# Fitting a helical minibinder to a thioredoxin surface

How does a small helical protein grip a patch where an aromatic ring and aliphatic side chains lie among charged groups and loop backbone? It has to cover the nonpolar surface without stranding polar atoms away from water. That was the problem posed to a 66-residue minibinder by a thioredoxin domain-containing protein from Candidatus Lokiarchaeota.

Target sequence: MFDKEKLKLSDIKSKTTPSKDYIASNELYKGNFRKYHPNLEKTNKIKDFLDKNAEKITIVAFGASWCKDCVKNLPELAKIDDTVKDERFKVEVLSNIKVKAPYAREKGKPIWISPPSPPEAIDLKFDMFHIPAMYIFNKTGDCLGKIDENPEYKDTLEEEILYYLEK

Starting binder: QRKPTLEEVREIFDRAMSELPEDQAEFLRELGAKDLRKAFRLLHEAGIISEEDLQIALQYIEENLQ

Co-folded model of the target and the binder:
């Protein structure tokens, strides 16, 4: 069970890649990045939140191009980043997630193997049983929440991000 | 000098598909229908097939398919 109060941005030790650079490096993402049009009312509300609260938001997303949900959600997240277009709001990516062979998997533990997966993927503070896993941090490095695969409370990623910002 | 066979490559792919959840396997089968090389490369990136199996598959594709 994910406990956001135990996770800090400083718990991410691996080198991250800016979302647009990550998306540009893999052809599988380009179609979804091009097609996605974030709801501009919602992205404007993100900017208003940053202004009103003198805030900075960092989203760290874990994923891989072999993952169906990642091929959808990571380009969308990168497009939101590109649309907000504000240095106080950034999306970073950690990739190269690999799975264990089925016989090595243990019930109740993530199925990722590290190395070569980022060590964060097997760190239980992240509670990373699925990908994409998208963690939202404020300016002091406190975790505001995790988007586990897909939006849970809203219909879109930008709305789900706002949900966590406005709690 | 040993050349990969179709049966060998099918076995690599089918075994890899059996190690994935059904929706993930379907995604990769659909991708493989359009770009078989990419499907095998993704299976290797996922850690599901070895570098050796990847090279067997890529060699077969080069020699027998477009």
């Amino acid at each position: 069970m994910f406990d956001k109060e135990k996770l800090k941005l400083s718990d991410i030790k691996s080198k991250t890649t800016p979302s647009k650079d990550y998306i540009a490096s893999n052809e599988l993402y380009k179609g979804n990045f091009r097609k996605y049009h974030p709801n501009l009312e919602k992205t404007n509300k993100i900017k208003d939140f940053l202004d009103k609260n003198a805030e900075k938001i960092t989203i760290v997303a874990f994923g891989a191009s072999w993952c169906k949900d990642c091929v959808k959600n990571l380009p969308e997240l990168a497009k939101i980043d590109d649309t907000v277009k504000d240095e106080r709001f950034k999306v970073e990516v950690l990739s190269n997630i690999k799975v264990k062979a089925p016989y090595a998997r243990e019930k109740g533990k993530p199925i990722w193997i590290s190395p070569p997966s980022p060590p964060e993927a097997i760190d239980l503070k992240f509670d990373m049983f699925h990908i994409p896993a998208m963690y939202i941090f404020n300016k002091t490095g406190d975790c505001l929440g995790k988007i586990d695969e897909n939006p849970e409370y809203k219909d879109t990623l930008e709305e789900e991000i706002l949900y966590y910002l406005e709690k | 000098q040993r050349k990969p066979t179709l049966e060998e490559v099918r076995e690599i792919f089918d075994r890899a598909m059996s190690e994935l959840p059904e929706d993930q396997a379907e995604f990769l089968r659909e991708l493989g229908a359009k770009d078989l090389r990419k499907a095998f490369r993704l299976l290797h990136e996922a850690g599901i097939i070895s570098e050796e199996d990847l090279q067997i598959a890529l060699q077969y594709i080069e020699e027998n398919l477009q």

Binding was never measured, and every structure and outcome described here came from a prediction.

## Helices 1 and 2, facing target Lys68 and Arg105

The first design made Q24D in helix 2. Gln24 had no assignable partners, since the starting binder could not be placed reliably on the target. Predicted binding was greatly improved, and this became the running best. Asp24 lay against target Trp66 and hydrogen-bonded to the backbone of target Lys68, suggesting that a short carboxylate could anchor the helix there.

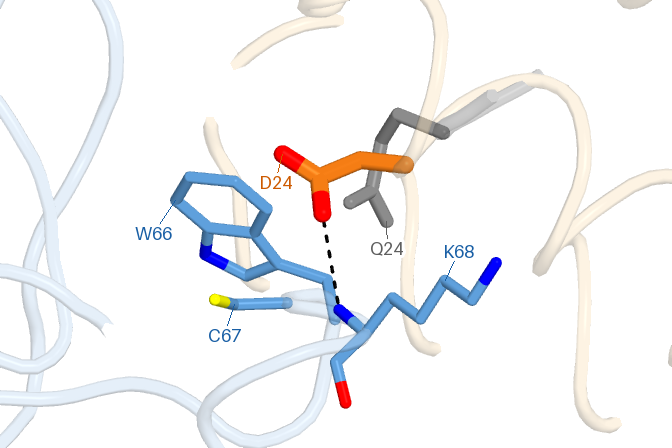
Q24D beside target Trp66, Cys67 and Lys68, with the old side chain gray, the new one orange and target residues blue. In every panel, a dashed line is a polar contact in that particular model; the text goes by what most predictions agree on, which may be fewer bonds.

Next came E19D with D23Q. Glu19, in helix 1, had rested on target Pro102 and shared a backbone hydrogen bond with target Arg105, while Asp23, in helix 2, grazed target Lys68. The pair came out far behind in the prediction and was dropped. No dependable binding mode remained, which the old contacts did not readily explain.

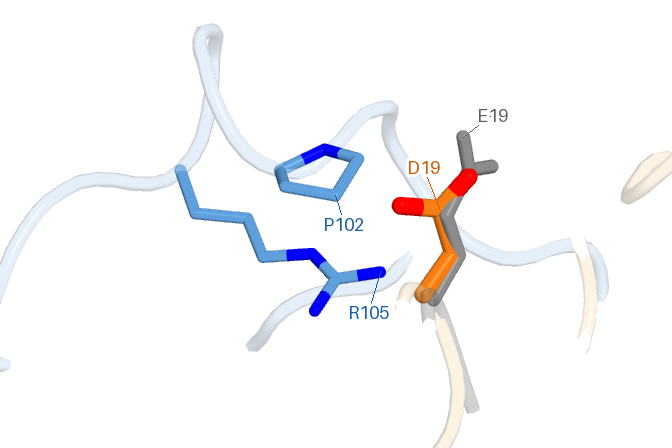
E19D laid onto the earlier design's pose, near target Pro102 and Arg105.

D23Q was then paired with K38M in helix 3. Asp23 had only its glancing contact with target Lys68, and Lys38 had no consistent partner. The modelled interface improved, and both substitutions were kept. Gln23 hydrogen-bonded to target Asp69 and Met38 met target Leu28, although binder Glu45 lost a hydrogen bond to target Ser65. An amide probably suited the neighbouring acid better than another acid did, and methionine offered leucine a nonpolar partner, but their contributions could not be separated.

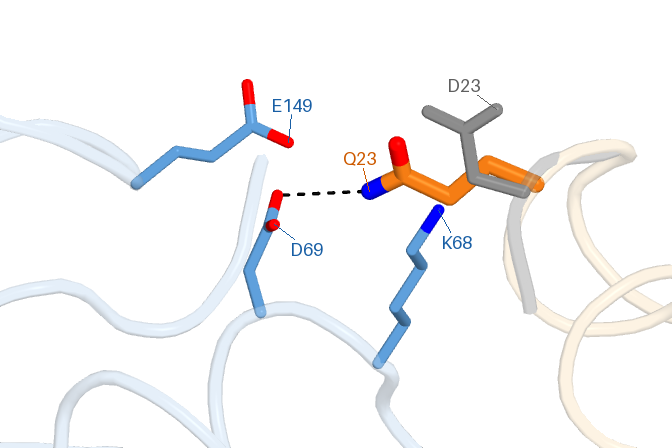
D23Q with target Lys68, Asp69 and Glu149.

## The rim of the interface and the binder's N-terminus

L31E replaced a helix 2 leucine that leaned on target Leu28. Predicted binding was reduced, so Leu31 stayed. The glutamate scarcely reached the target leucine, consistent with a charged group making a poor substitute for a hydrophobic contact.

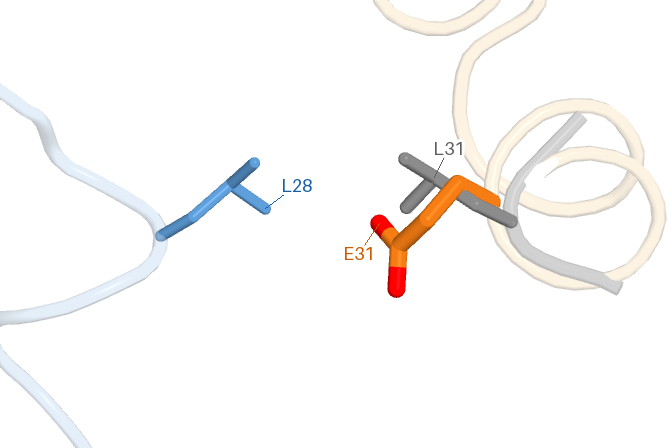
L31E beside target Leu28.

R2P altered the binder's N-terminal loop, where Arg2 made no lasting contact with the target. The prediction was essentially unchanged, and the running best stood. Proline found no partner either, as might be expected so far from the interface.

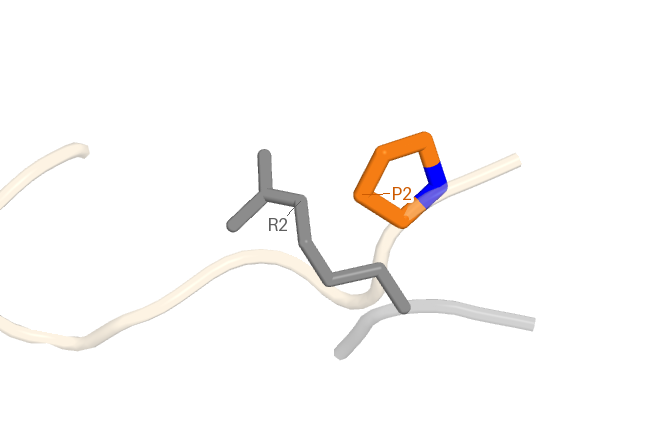
R2P, with no target residue close enough to draw.

Another design combined E19D with I48V. Glu19 had engaged target Pro102 and Arg105, whereas loop residue Ile48 had no regular partner. This one came out ahead in the prediction and became the running best. Asp19 preserved both contacts, and Val48 brushed target Val99, differences too small to explain the gain clearly. Asp19 and Gln23 now coexisted despite their earlier poor showing together, so their effect apparently depended on the surrounding sequence.

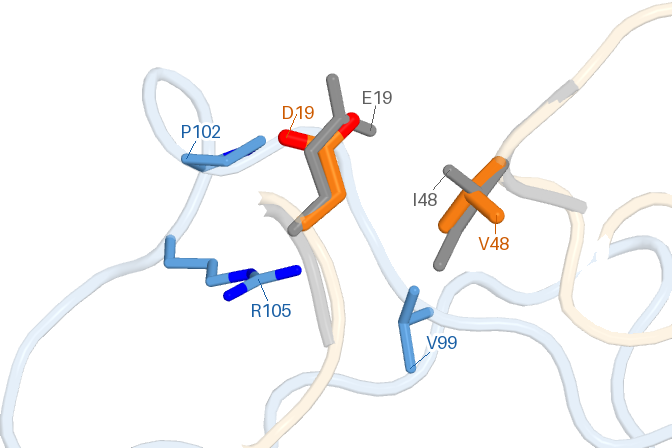
E19D and I48V with target Val99, Pro102 and Arg105.

## The binder's loops and helix 3

L20V and A46R changed two binder residues that touched target Trp66: Leu20 in a loop and Ala46 in helix 3. Ala46 also formed a backbone-to-backbone hydrogen bond with target Val99. The modelled interface deteriorated sharply, and neither substitution was retained. The binder lost its defined position, perhaps because arginine could not fit where the backbones met, though the shorter valine may also have mattered.

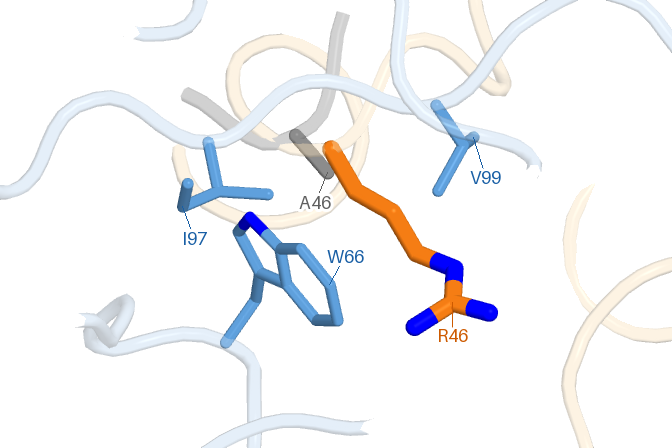
A46R among target Trp66, Ile97 and Val99.

L20F was tried alongside L42K. Besides Leu20 on target Trp66, this involved Leu42 of helix 3, which spanned target Leu28, Ser65 and Trp66. The combination was expected to reduce affinity greatly and was discarded. No reliable placement emerged. Burying a lysine charge or crowding the tryptophan with a rigid ring could each have been responsible.

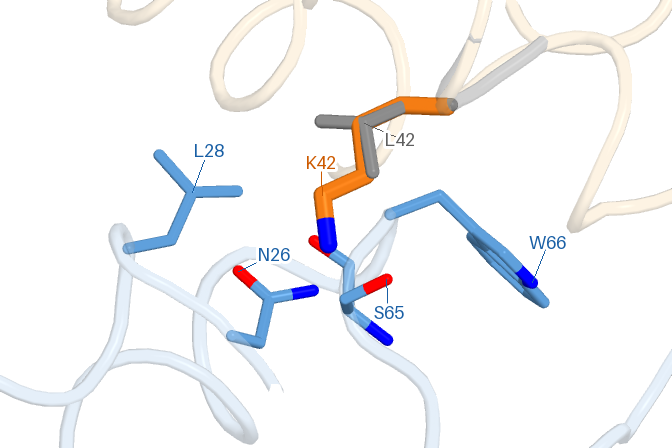
L42K laid onto the earlier design's pose, with target Asn26, Leu28, Ser65 and Trp66.

Back in the N-terminal loop, K3R replaced a lysine with no persistent target contact. Predicted binding stayed about level, and Lys3 was retained. Arginine also stayed clear of the target, so the swap presumably just preserved a surface charge.

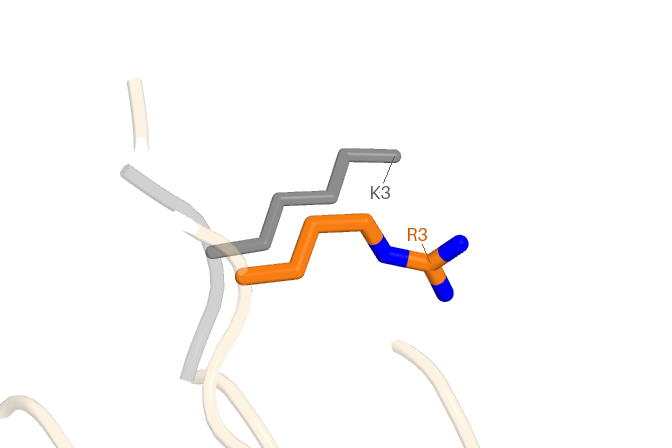
K3R, with no target residue near enough to show.

E45W and A46Q changed neighbours in helix 3. Glu45 had shared a backbone hydrogen bond with target Lys98, and Ala46 had contacted target Trp66 and Val99. The design fell far behind the running best in the prediction. With no settled complex to inspect, added bulk and the loss of a negative charge were both plausible causes.

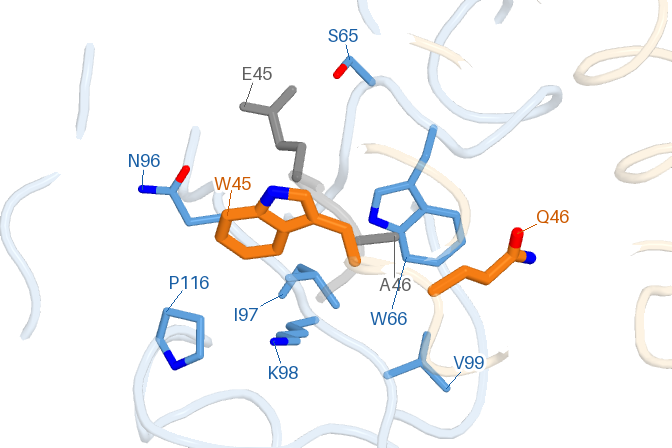
E45W and A46Q near target Trp66, Ile97, Lys98 and Val99.

A46L then changed only the alanine lying against target Trp66 and bonded to target Val99. It was predicted to impair binding severely, and Ala46 stayed. The binder could no longer be positioned with confidence. Because leucine is also nonpolar, size was the likely issue: a larger side chain could hold the two backbones apart.

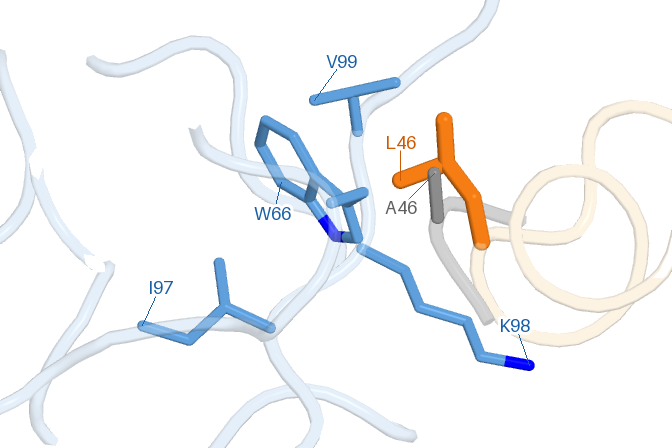
A46L with target Trp66, Ile97, Lys98 and Val99.

## Around target Trp66 and Lys98

F27R came with E45V. Phe27, in helix 2, had covered target Trp66, Cys67, Lys68 and Val71, and Glu45 had its backbone bond with target Lys98. Predicted binding was greatly reduced, leaving the running best in place. The complex became uncertain. Exchanging a broad aromatic face for a positive charge near target Lys68 looked costly, but valine, a weaker helix former, could have contributed.

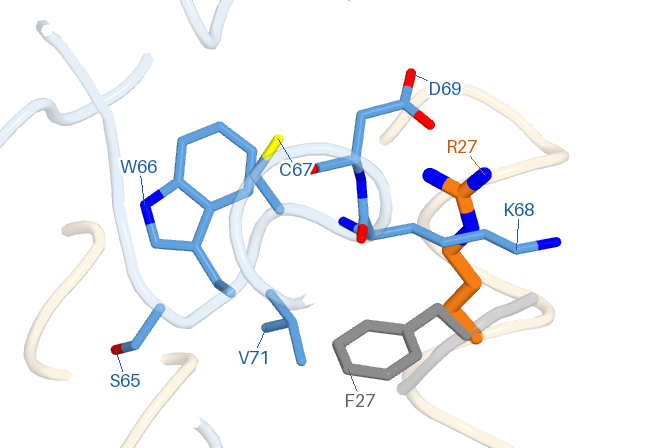
F27R laid onto the earlier design's pose, near target Trp66, Cys67, Lys68 and Val71.

E45R alone reversed the charge of the binder residue bonded to target Lys98. It came out far behind in the prediction and was set aside. No clear binding mode survived. A backbone bond alone would not explain such sensitivity, so the glutamate's charge may have complemented the target lysine, which arginine would repel.

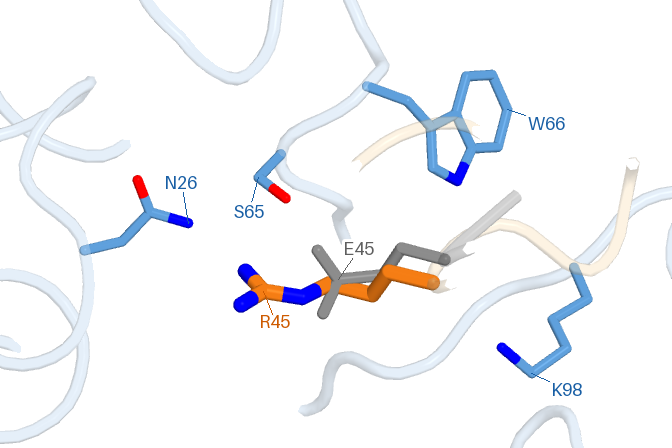
E45R laid onto the earlier design's pose, with target Asn26, Ser65, Trp66 and Lys98.

F27L and A46R together altered the ring covering target Trp66, Cys67, Lys68 and Val71 and the alanine beside target Trp66 and Val99. A large loss of affinity was expected, and neither was carried forward. The binder again lacked a convincing placement. Crowding at position 46 could have sufficed, so whether leucine could replace Phe27 remained open.

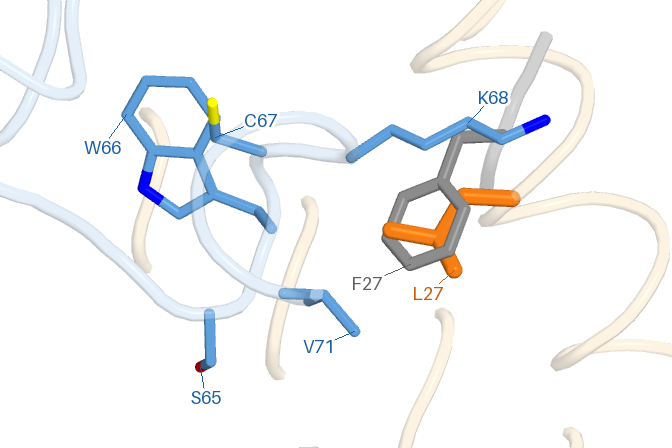
F27L with target Ser65, Trp66, Cys67, Lys68 and Val71.

D24M replaced the aspartate that touched target Trp66 and bonded to the backbone of target Lys68. The modelled interface deteriorated, and Asp24 was kept. Methionine reached target Trp66, Cys67 and Ile131, but the backbone bond vanished, as did the bond from binder Gln23 to target Asp69. Extra nonpolar contact apparently did not repay those polar losses.

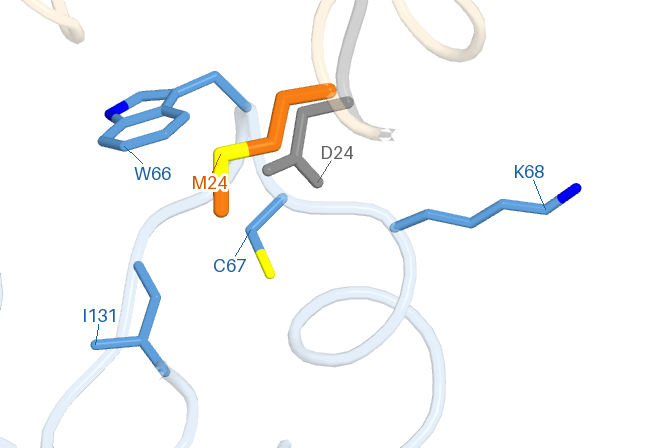
D24M with target Trp66, Cys67, Lys68 and Ile131.

Q23M and L31I also fell in helix 2. Gln23 had lain along target Lys68 and bonded to target Asp69, while Leu31 by now only skimmed target Leu28. Predicted binding was about unchanged, and the pair was not adopted. Met23 lost the hydrogen bond and most contact with the lysine, while Ile31 sat more firmly against the target leucine. A loss and a gain may have cancelled.

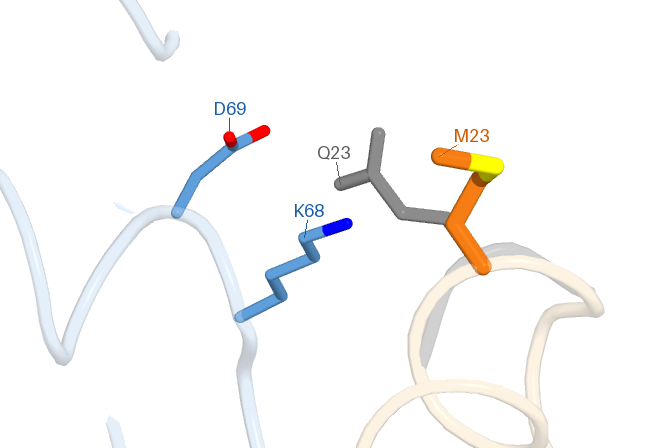
Q23M beside target Lys68 and Asp69.

D19W and L20Y placed aromatic rings where Asp19 had met target Pro102 and Arg105 and Leu20 had met target Trp66. The design trailed the running best by a wide margin in the prediction. Yet those contacts all persisted, and Trp19 added target Ala101. The contacts did not explain this result.

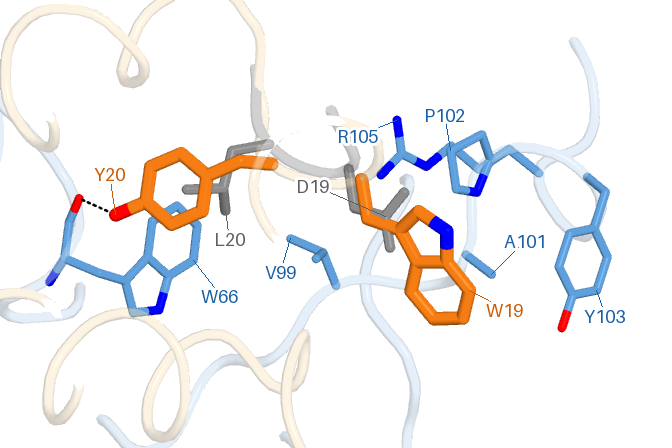
D19W and L20Y near target Trp66, Ala101, Pro102 and Arg105.

A46Y put a phenol ring on the binder position adjoining target Trp66 and Val99. This was predicted to impair binding greatly and was not kept. No trustworthy complex was obtained, matching the designs with leucine, glutamine or arginine there and suggesting room for little more than a methyl group.

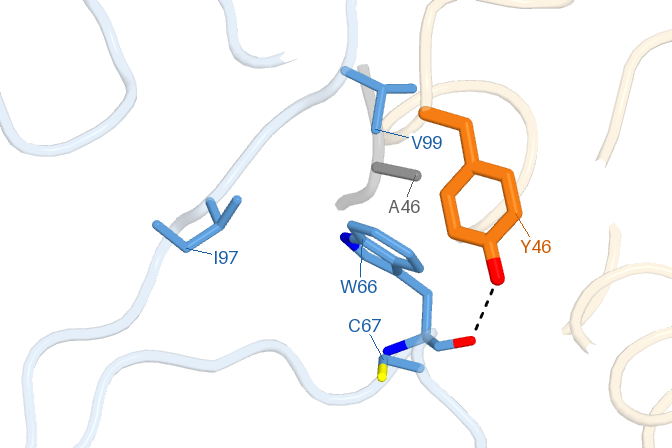
A46Y among target Trp66, Cys67, Ile97 and Val99.

## The interface as a whole

The best design carried E19D, D23Q, Q24D, K38M and I48V. It came out far ahead of the start in the prediction, with a confidently modelled interface.

Final binder: QRKPTLEEVREIFDRAMSDLPEQDAEFLRELGAKDLRMAFRLLHEAGVISEEDLQIALQYIEENLQ

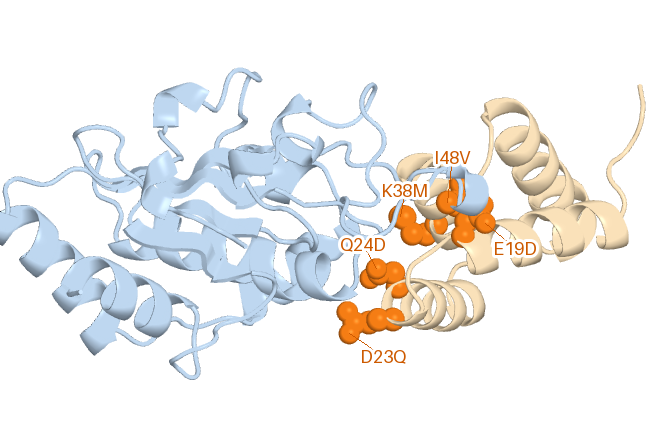
The final complex, with the target pale blue, the binder pale orange and side chains that differ from the start as orange spheres.

The predictions favored surrounding target Trp66 with nonpolar binder residues: Leu20, Phe27, Leu28, Leu42 and a small Ala46, whose backbone met that of target Val99. Binder Met38 and Leu42 covered target Leu28, and binder Pro21 rested on target Ile111.

Around that core, they favored a short hydrogen-bond acceptor at binder position 24 for the backbone of target Lys68, and glutamate at position 45 near target Lys98. Binder Gln23 reached target Asp69 and binder Asp19 met target Pro102 and Arg105, though neither side chain was shown to be essential.

The clearest things to avoid in the binder were bulk at position 46, a positive charge at 45, an acid at 31 and trading the hydrogen bond at 24 for nonpolar contact. Replacing Leu20, Phe27 or Leu42 also looked risky, although that evidence came only from paired substitutions.